# Side chains at a minibinder's interface with holo-[acyl-carrier-protein] synthase

The target was holo-[acyl-carrier-protein] synthase from Betaproteobacteria.

Target sequence: MIYGVGTDIIQIARVQGVMERTNGRFAEKVLGPDELAKYHARKARSEKRGLAFLSTRFAAKEAFSKAIGLGMRWPMTWRAMELMNLPSGEPTPICHGELAAWLAERGLSVRVSVSDEHDFAVAFAIAERAGGAASQPTAL

Starting minibinder: SEAARRAAIRSFERQFGPLTRDLFRKKSETDSDEEKERLGKAFRKSVNKLNRDFMRTAREIEEADEAAAQ

Folding the sequences together gives this model.
Amino acid sequence: MIYGVGTDIIQIARVQGVMERTNGRFAEKVLGPDELAKYHARKARSEKRGLAFLSTRFAAKEAFSKAIGLGMRWPMTWRAMELMNLPSGEPTPICHGELAAWLAERGLSVRVSVSDEHDFAVAFAIAERAGGAASQPTAL
Amino acid sequence: SEAARRAAIRSFERQFGPLTRDLFRKKSETDSDEEKERLGKAFRKSVNKLNRDFMRTAREIEEADEAAAQ
Repeated sequence: MIYGVGTDIIQIARVQGVMERTNGRFAEKVLGPDELAKYHARKARSEKRGLAFLSTRFAAKEAFSKAIGLGMRWPMTWRAMELMNLPSGEPTPICHGELAAWLAERGLSVRVSVSDEHDFAVAFAIAERAGGAASQPTAL
Repeated sequence: SEAARRAAIRSFERQFGPLTRDLFRKKSETDSDEEKERLGKAFRKSVNKLNRDFMRTAREIEEADEAAAQ
């Protein structure tokens, strides 16, 4: 069954402002370890690429949190879900700890899409309850 | 049915894509921060409607599946 949908849009300039005010600590609050590694690799190419990556992940986590009906309430936390790309480039949510257990208990799988350009990052998420069919692992 | 759910998801994606591309196009036509914020708000309104319509369709599919199972 279709369990829920979530969407989010963020102005990248607002994320930049929060990064400046927090001396970069905002990225560590939002991104999990594997995402942080990707962020730093993107930032090494340019500050703009790092910021776009962070903004898409912020939007994705907001959209995901809405799709599962929790918002940013336990067991949903910023770092409990990491949005990683498959070799194909397809974004895939990887869920950890209590969130992974919570989703598995309810038979939920979530698809996420992100898009960005210079000024905005946009995401959607659709949560489905599996009807007993095999679902993709939440960890790779 | 699974076919109906997949069709609804594809319909959502086909509607979401143009909304996103239209936002990106319109923002490239302005340098005004005020106009960019207005475009973001308009996008949010359009997507909120899309989300409501999508979830209505999802509930209708579930109701039809339940009726067929009885």

All structures and outcomes described here are computed predictions, and none was measured in an experiment.

## Helix 2 along the target's N-terminal region

The first trial changed alanine 58 to methionine in the binder's second helix. The predicted effect on binding was a large loss. Ala58 had rested against the target's Ile2, whereas the methionine variant could not be placed on the target with confidence. A methyl group fits where two surfaces approach closely, and the longer side chain may have lacked room. The starting design remained the baseline, the best design so far and the one on which the next trial was built.

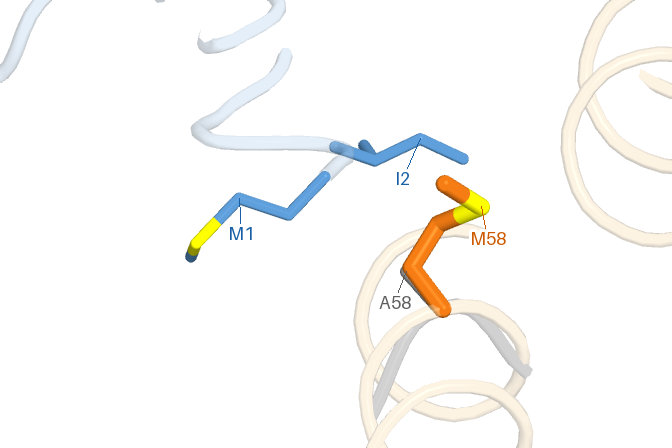
Alanine 58 to methionine near target Met1 and Ile2, with the variant laid onto the earlier design's pose, the old side chain in gray, the new one in orange and target residues in blue. The close-ups each come from a single predicted structure, whose polar contacts are dashed; a bond that most other predictions lack is treated as absent in the text.

With valine 47 changed to threonine, midway along helix 2, predicted binding was better. Both side chains lay against the target's Thr7. Threonine keeps valine's branched shape but exchanges a methyl for a hydroxyl, which may suit this polar neighbor, although no hydrogen bond between them appeared.

Elsewhere, the binder's Glu37 gained a hydrogen bond to target Gln11. Binder Arg44 formed a salt bridge with target Asp8 while nearing the similarly charged Lys66, and binder Phe24 lost touch with target Val122. The benefit may therefore have come partly from a small adjustment of the wider interface. This design became the baseline.

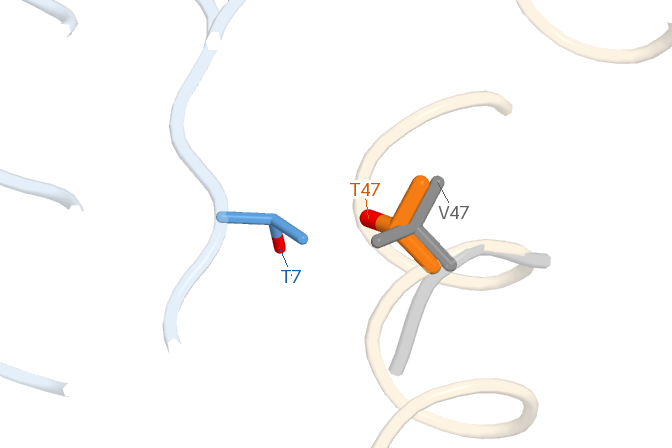
Valine 47 to threonine, shown with target Thr7.

Changing phenylalanine 54 to aspartate, further along the same helix, was expected to make binding much poorer. The ring had covered the target's Ile2, Val5 and Ile126, and the variant yielded no reliable bound arrangement. Aspartate is short and charged, so it probably both left this hydrophobic patch unfilled and resisted being buried away from water. Phe54 was kept.

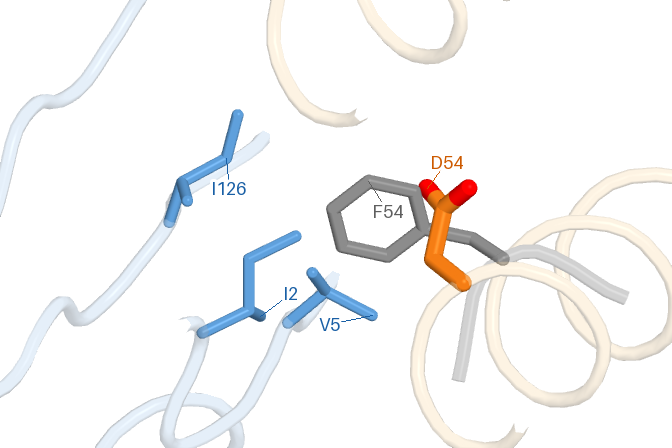
Phenylalanine 54 to aspartate, shown with target Ile2, Val5 and Ile126.

For glutamate 37 to leucine, early in helix 2, the prediction was essentially no change in binding. Glutamate had made a hydrogen bond to the target's Gln11 and a salt bridge with its Arg14. Leucine can do neither and only grazed Gln11. Exposed polar pairs compete with water and often contribute little overall, which could explain why these were dispensable. The baseline kept Glu37.

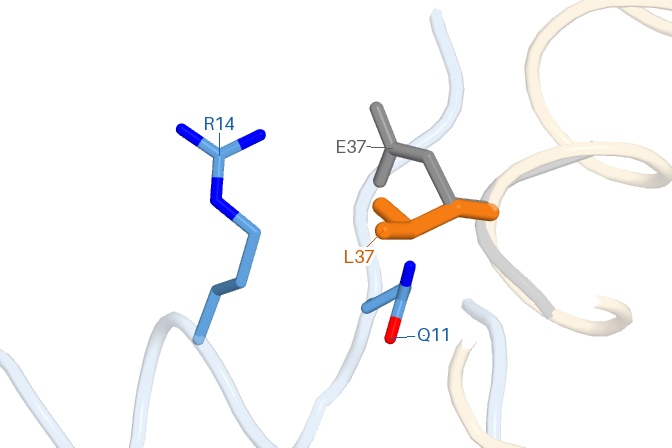
Glutamate 37 to leucine, shown with target Gln11 and Arg14.

## The target's aromatic residues and its N-terminal tip

When phenylalanine 16 was changed to tyrosine in helix 1, modelled binding was about the same. Phenylalanine had touched the target's Thr7, Val122 and Phe124. Tyrosine retained only Phe124, and the binder's Thr20 also lost contact with Val122. Preserving an aromatic ring against Phe124 may have been sufficient, though the contacts do not show why the losses cost so little. The substitution was not carried forward.

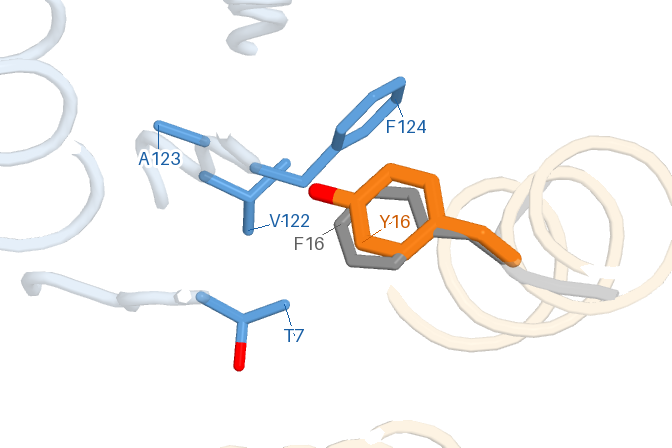
Phenylalanine 16 to tyrosine, shown with target Thr7, Val122, Ala123 and Phe124.

Replacing leucine 39 with isoleucine in helix 2 was predicted to leave binding comparable. Leucine had only brushed the target's Phe120, while isoleucine, which branches closer to the backbone, settled against it. A hydrocarbon side chain is a natural partner for an aromatic ring, but the closer fit brought no evident benefit. Leu39 stayed.

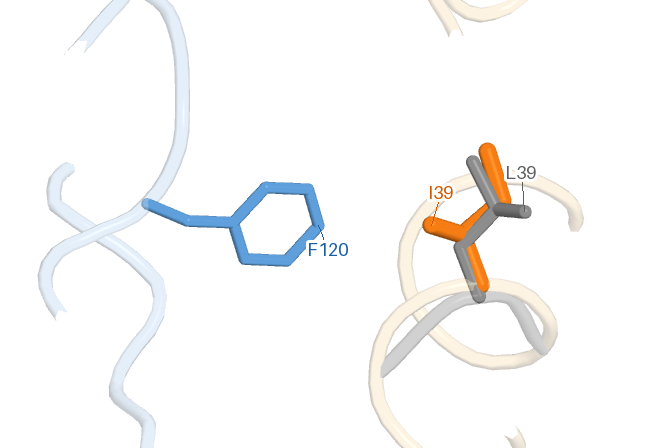
Leucine 39 to isoleucine, shown with target Phe120.

The computed verdict on arginine 5 to tyrosine, near the start of helix 1, was no appreciable change in binding. Arginine had leaned on the target's Met1 and Ile2 without forming a salt bridge, and tyrosine reached the same residues. An aromatic ring can offer nonpolar surface much as the carbon chain of arginine does, so the positive charge seemed unnecessary here. The baseline was unchanged.

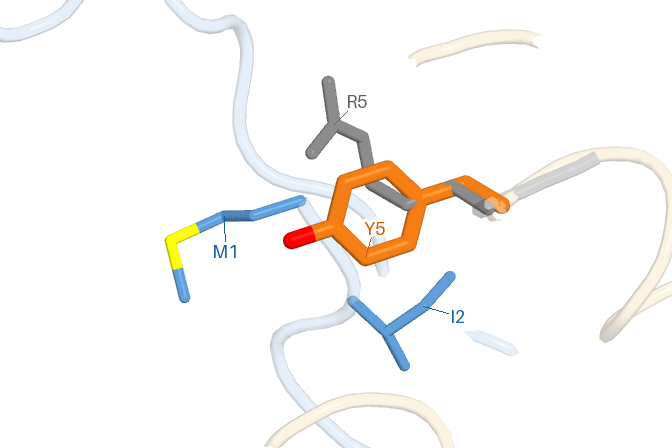
Arginine 5 to tyrosine, shown with target Met1 and Ile2.

With arginine 5 changed to histidine, predicted binding was largely unaffected. The smaller, more polar ring also preserved the contacts with target Met1 and Ile2. Together with the tyrosine result, this suggested that the end of the helix had room for quite different shapes. Arg5 was retained.

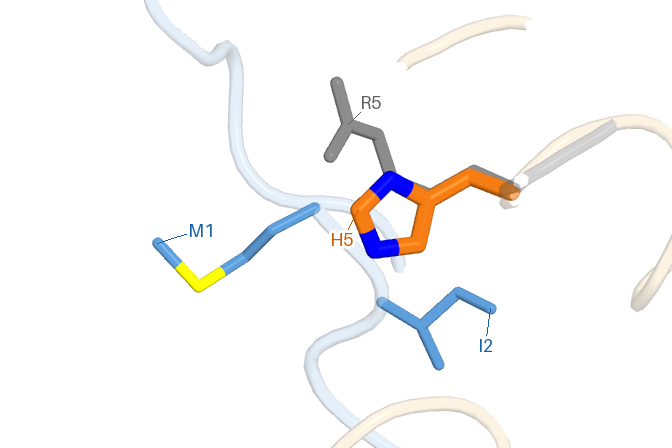
Arginine 5 to histidine, shown with target Met1 and Ile2.

## The face of the sheet and the rim at Phe120

Exchanging phenylalanine 43 for histidine in helix 2 was expected to make binding poorer. Phenylalanine had spanned the target's Ile9 and Val122, on separate strands, but histidine reached only Ile9. The binder's Phe24 regained Val122, while the binder's own Ile9 lost contact with target Glu128. Histidine's polar nitrogens need hydrogen-bond partners that these hydrocarbon side chains cannot provide, so it was probably a less suitable cover for them. Phe43 remained.

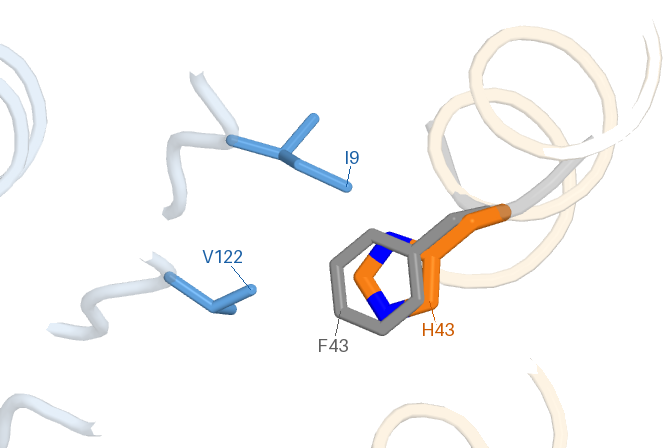
Phenylalanine 43 to histidine, shown with target Ile9 and Val122.

For asparagine 51 to tyrosine, also in helix 2, the modelled result was a large loss of binding. Asparagine had fitted against the target's Val5 and made a hydrogen bond to Thr7. With tyrosine, no dependable complex emerged. The bulky ring may have crowded the strand while also removing a well-placed amide, and this trial could not separate the two effects. The baseline kept Asn51.

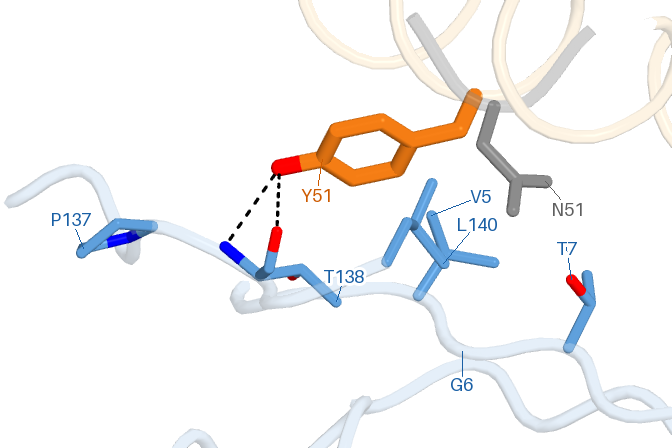
Asparagine 51 to tyrosine, shown with target Val5, Gly6, Thr7, Pro137, Thr138 and Leu140.

When leucine 39 was changed to valine, computed binding was about the same. Like isoleucine, valine made fuller contact with the target's Phe120 than leucine had. Since neither side chain improved the prediction, this contact appeared to be peripheral: an additional touch does not necessarily add affinity. Leucine was again retained.

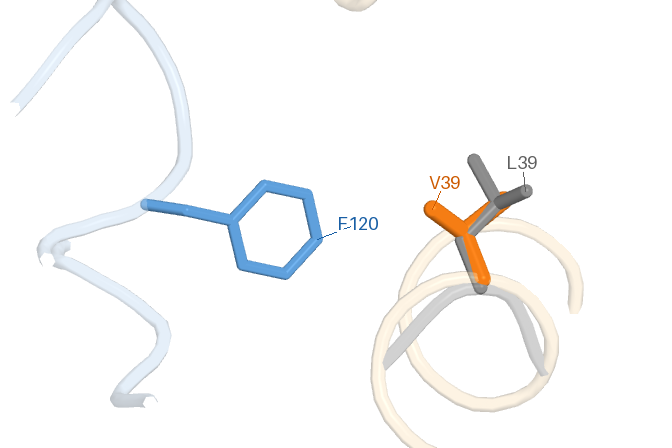
Leucine 39 to valine, shown with target Phe120.

Replacing phenylalanine 12 with isoleucine in helix 1 was predicted to weaken binding greatly. The ring had extended across the target's Val5, Phe124 and Ile126, whereas isoleucine met only Phe124. Neighboring contacts went too, as binder Glu13 no longer packed against Phe124 and binder Phe54 parted from Ile126.

Both side chains are hydrophobic, so the difference probably lay in size and shape. The broad ring appeared to fill the space between strands and support the packing around it. Phe12 was kept.

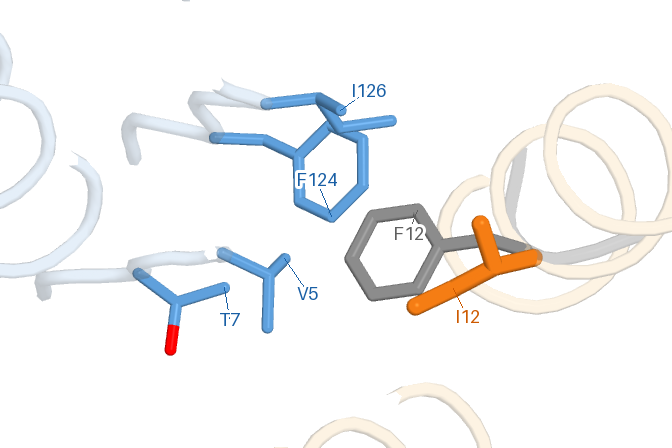
Phenylalanine 12 to isoleucine, shown with target Val5, Thr7, Phe124 and Ile126.

The prediction for leucine 23 to tryptophan, later in helix 1, was a large loss of binding. Tryptophan touched the target's Ile9 and Phe120 just as leucine had, and the differences appeared elsewhere. The binder's Phe24, Lys36 and Thr47 lost their packing against the target's Ser115, Asp119 and Thr7, respectively. Because those changes involved both helices, the large indole ring may have acted as a wedge that kept the binder from seating fully. Leu23 stayed.

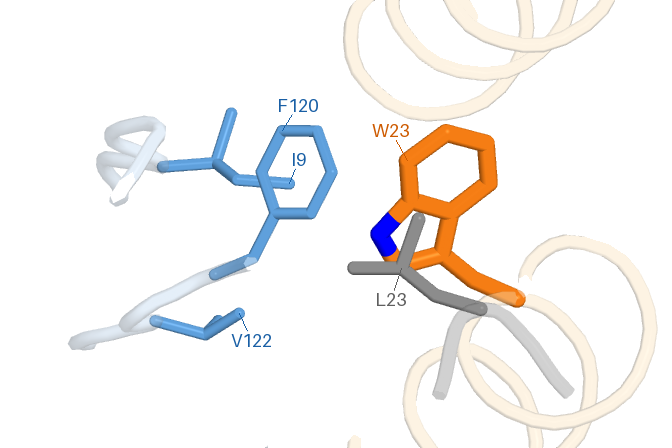
Leucine 23 to tryptophan, shown with target Ile9, Phe120 and Val122.

## The margins of the interface

With arginine 5 changed to threonine, predicted binding hardly moved. The short side chain still touched the target's Ile2 but no longer reached Met1. Arginine, tyrosine, histidine and threonine had all fared similarly, suggesting that neither charge nor reach mattered much at this position. The baseline kept its arginine.

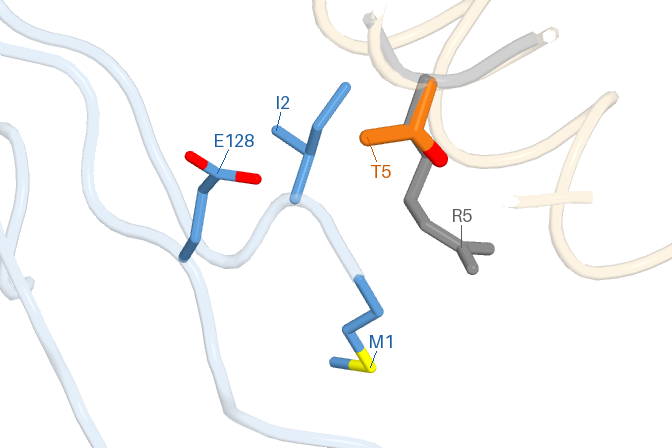
Arginine 5 to threonine, shown with target Met1, Ile2 and Glu128.

Changing lysine 27 to serine, late in helix 1, was expected to improve binding. In the baseline, lysine had lain against the target's Asp119 and Phe120, without the salt bridges it made in the starting design. Serine kept the Phe120 contact and formed a hydrogen bond to Asp119. Binder Phe24 also regained target Val122, while binder Glu37 lost its hydrogen bond to target Gln11.

A lysine might seem the obvious partner for an acidic loop residue, but a long, flexible chain is costly to hold still. The compact hydroxyl may have engaged Asp119 more economically and allowed a closer approach. This design, carrying both Thr47 and Ser27, became the baseline.

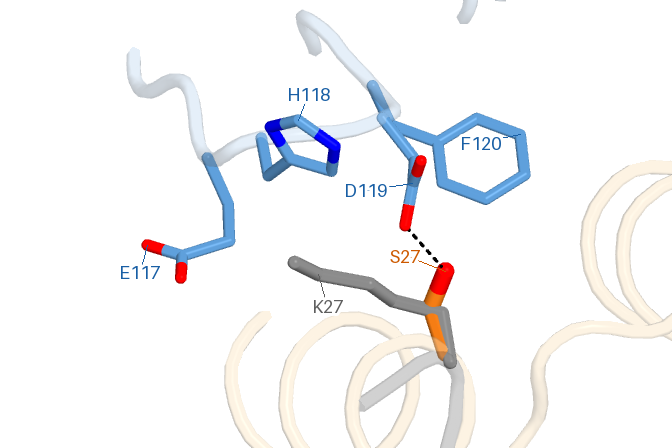
Lysine 27 to serine, shown with target Glu117, His118, Asp119 and Phe120.

For alanine 8 to leucine, early in helix 1, the computed outcome was no real change in binding. Alanine had scarcely reached the target's Ile2. Leucine packed against it, but the binder's neighboring Ile9 lost its own contact there, so one hydrophobic side chain may simply have stood in for another. A hydrogen bond also appeared between binder Thr47 and target Thr7, without an overall benefit. Ala8 was retained.

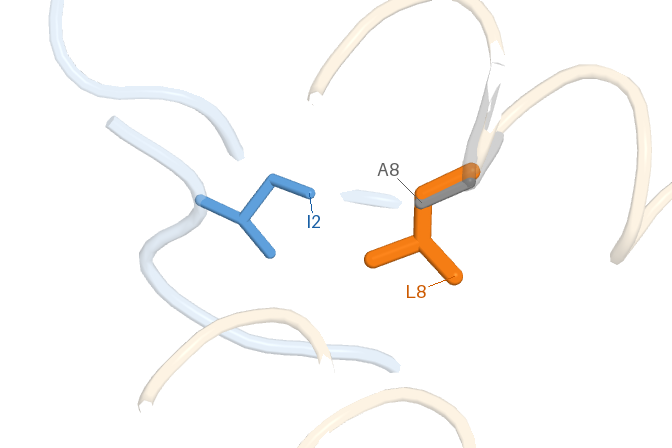
Alanine 8 to leucine, shown with target Ile2.

When arginine 44 was changed to methionine in helix 2, modelled binding was about the same. Arginine had formed a salt bridge with the target's Asp8, donated a hydrogen bond to the backbone of target Ile9 and packed against that residue, but it also sat near the positive charge of target Lys66. Methionine kept only the Ile9 packing. Losing the attractions may have been offset by relief from the repulsion. Arg44 remained.

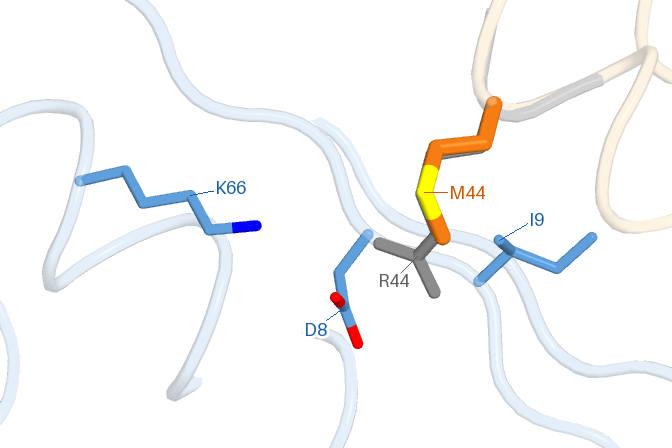
Arginine 44 to methionine, shown with target Asp8, Ile9 and Lys66.

## The interface as a whole

The best design combined valine 47 to threonine with lysine 27 to serine. It was predicted to bind far better than the starting design, with a confidently modelled interface.

Final minibinder: SEAARRAAIRSFERQFGPLTRDLFRKSSETDSDEEKERLGKAFRKSTNKLNRDFMRTAREIEEADEAAAQ

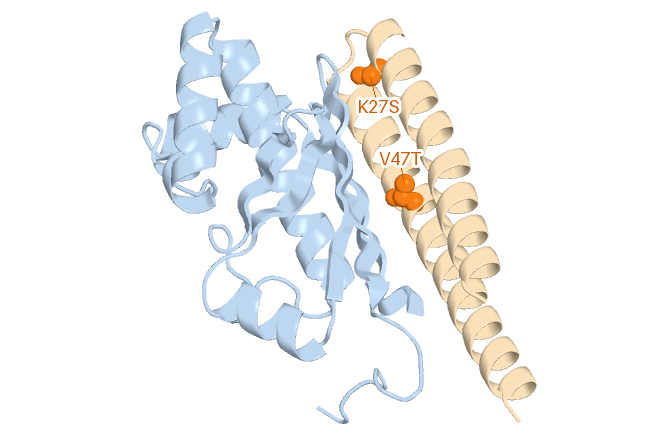
The whole final complex, with the target in pale blue, the binder in pale orange and the side chains that differ from the start as orange spheres.

The predictions favored a binder that covered the target's hydrophobic strands with broad, nonpolar rings. Binder Phe12 and Phe54 served the patch formed by target Ile2, Val5, Phe124 and Ile126, while Phe43 spanned target Ile9 and Val122. A smaller aliphatic residue at 12, a charge at 54 and a polar ring at 43 were each disfavored. Position 16 accepted either phenylalanine or tyrosine. Binder Phe24 and the salt bridges from Glu13 to target Arg111 and from Lys36 to target Asp119 were also part of the final interface, but those residues were never varied.

Beside the target's polar residues, the predictions favored compact polar side chains: Thr47 and Asn51 at target Thr7, and Ser27 at target Asp119. They argued against added bulk at binder positions 23, 51 and 58, where leucine, asparagine and alanine fared much better than the larger replacements tried. Positions 5, 8, 37, 39 and 44 tolerated the substitutions made there but gained nothing from them. Overall, the modelled preference was for an intact aromatic core, bordered by small polar residues that leave both helices room to sit close to the target.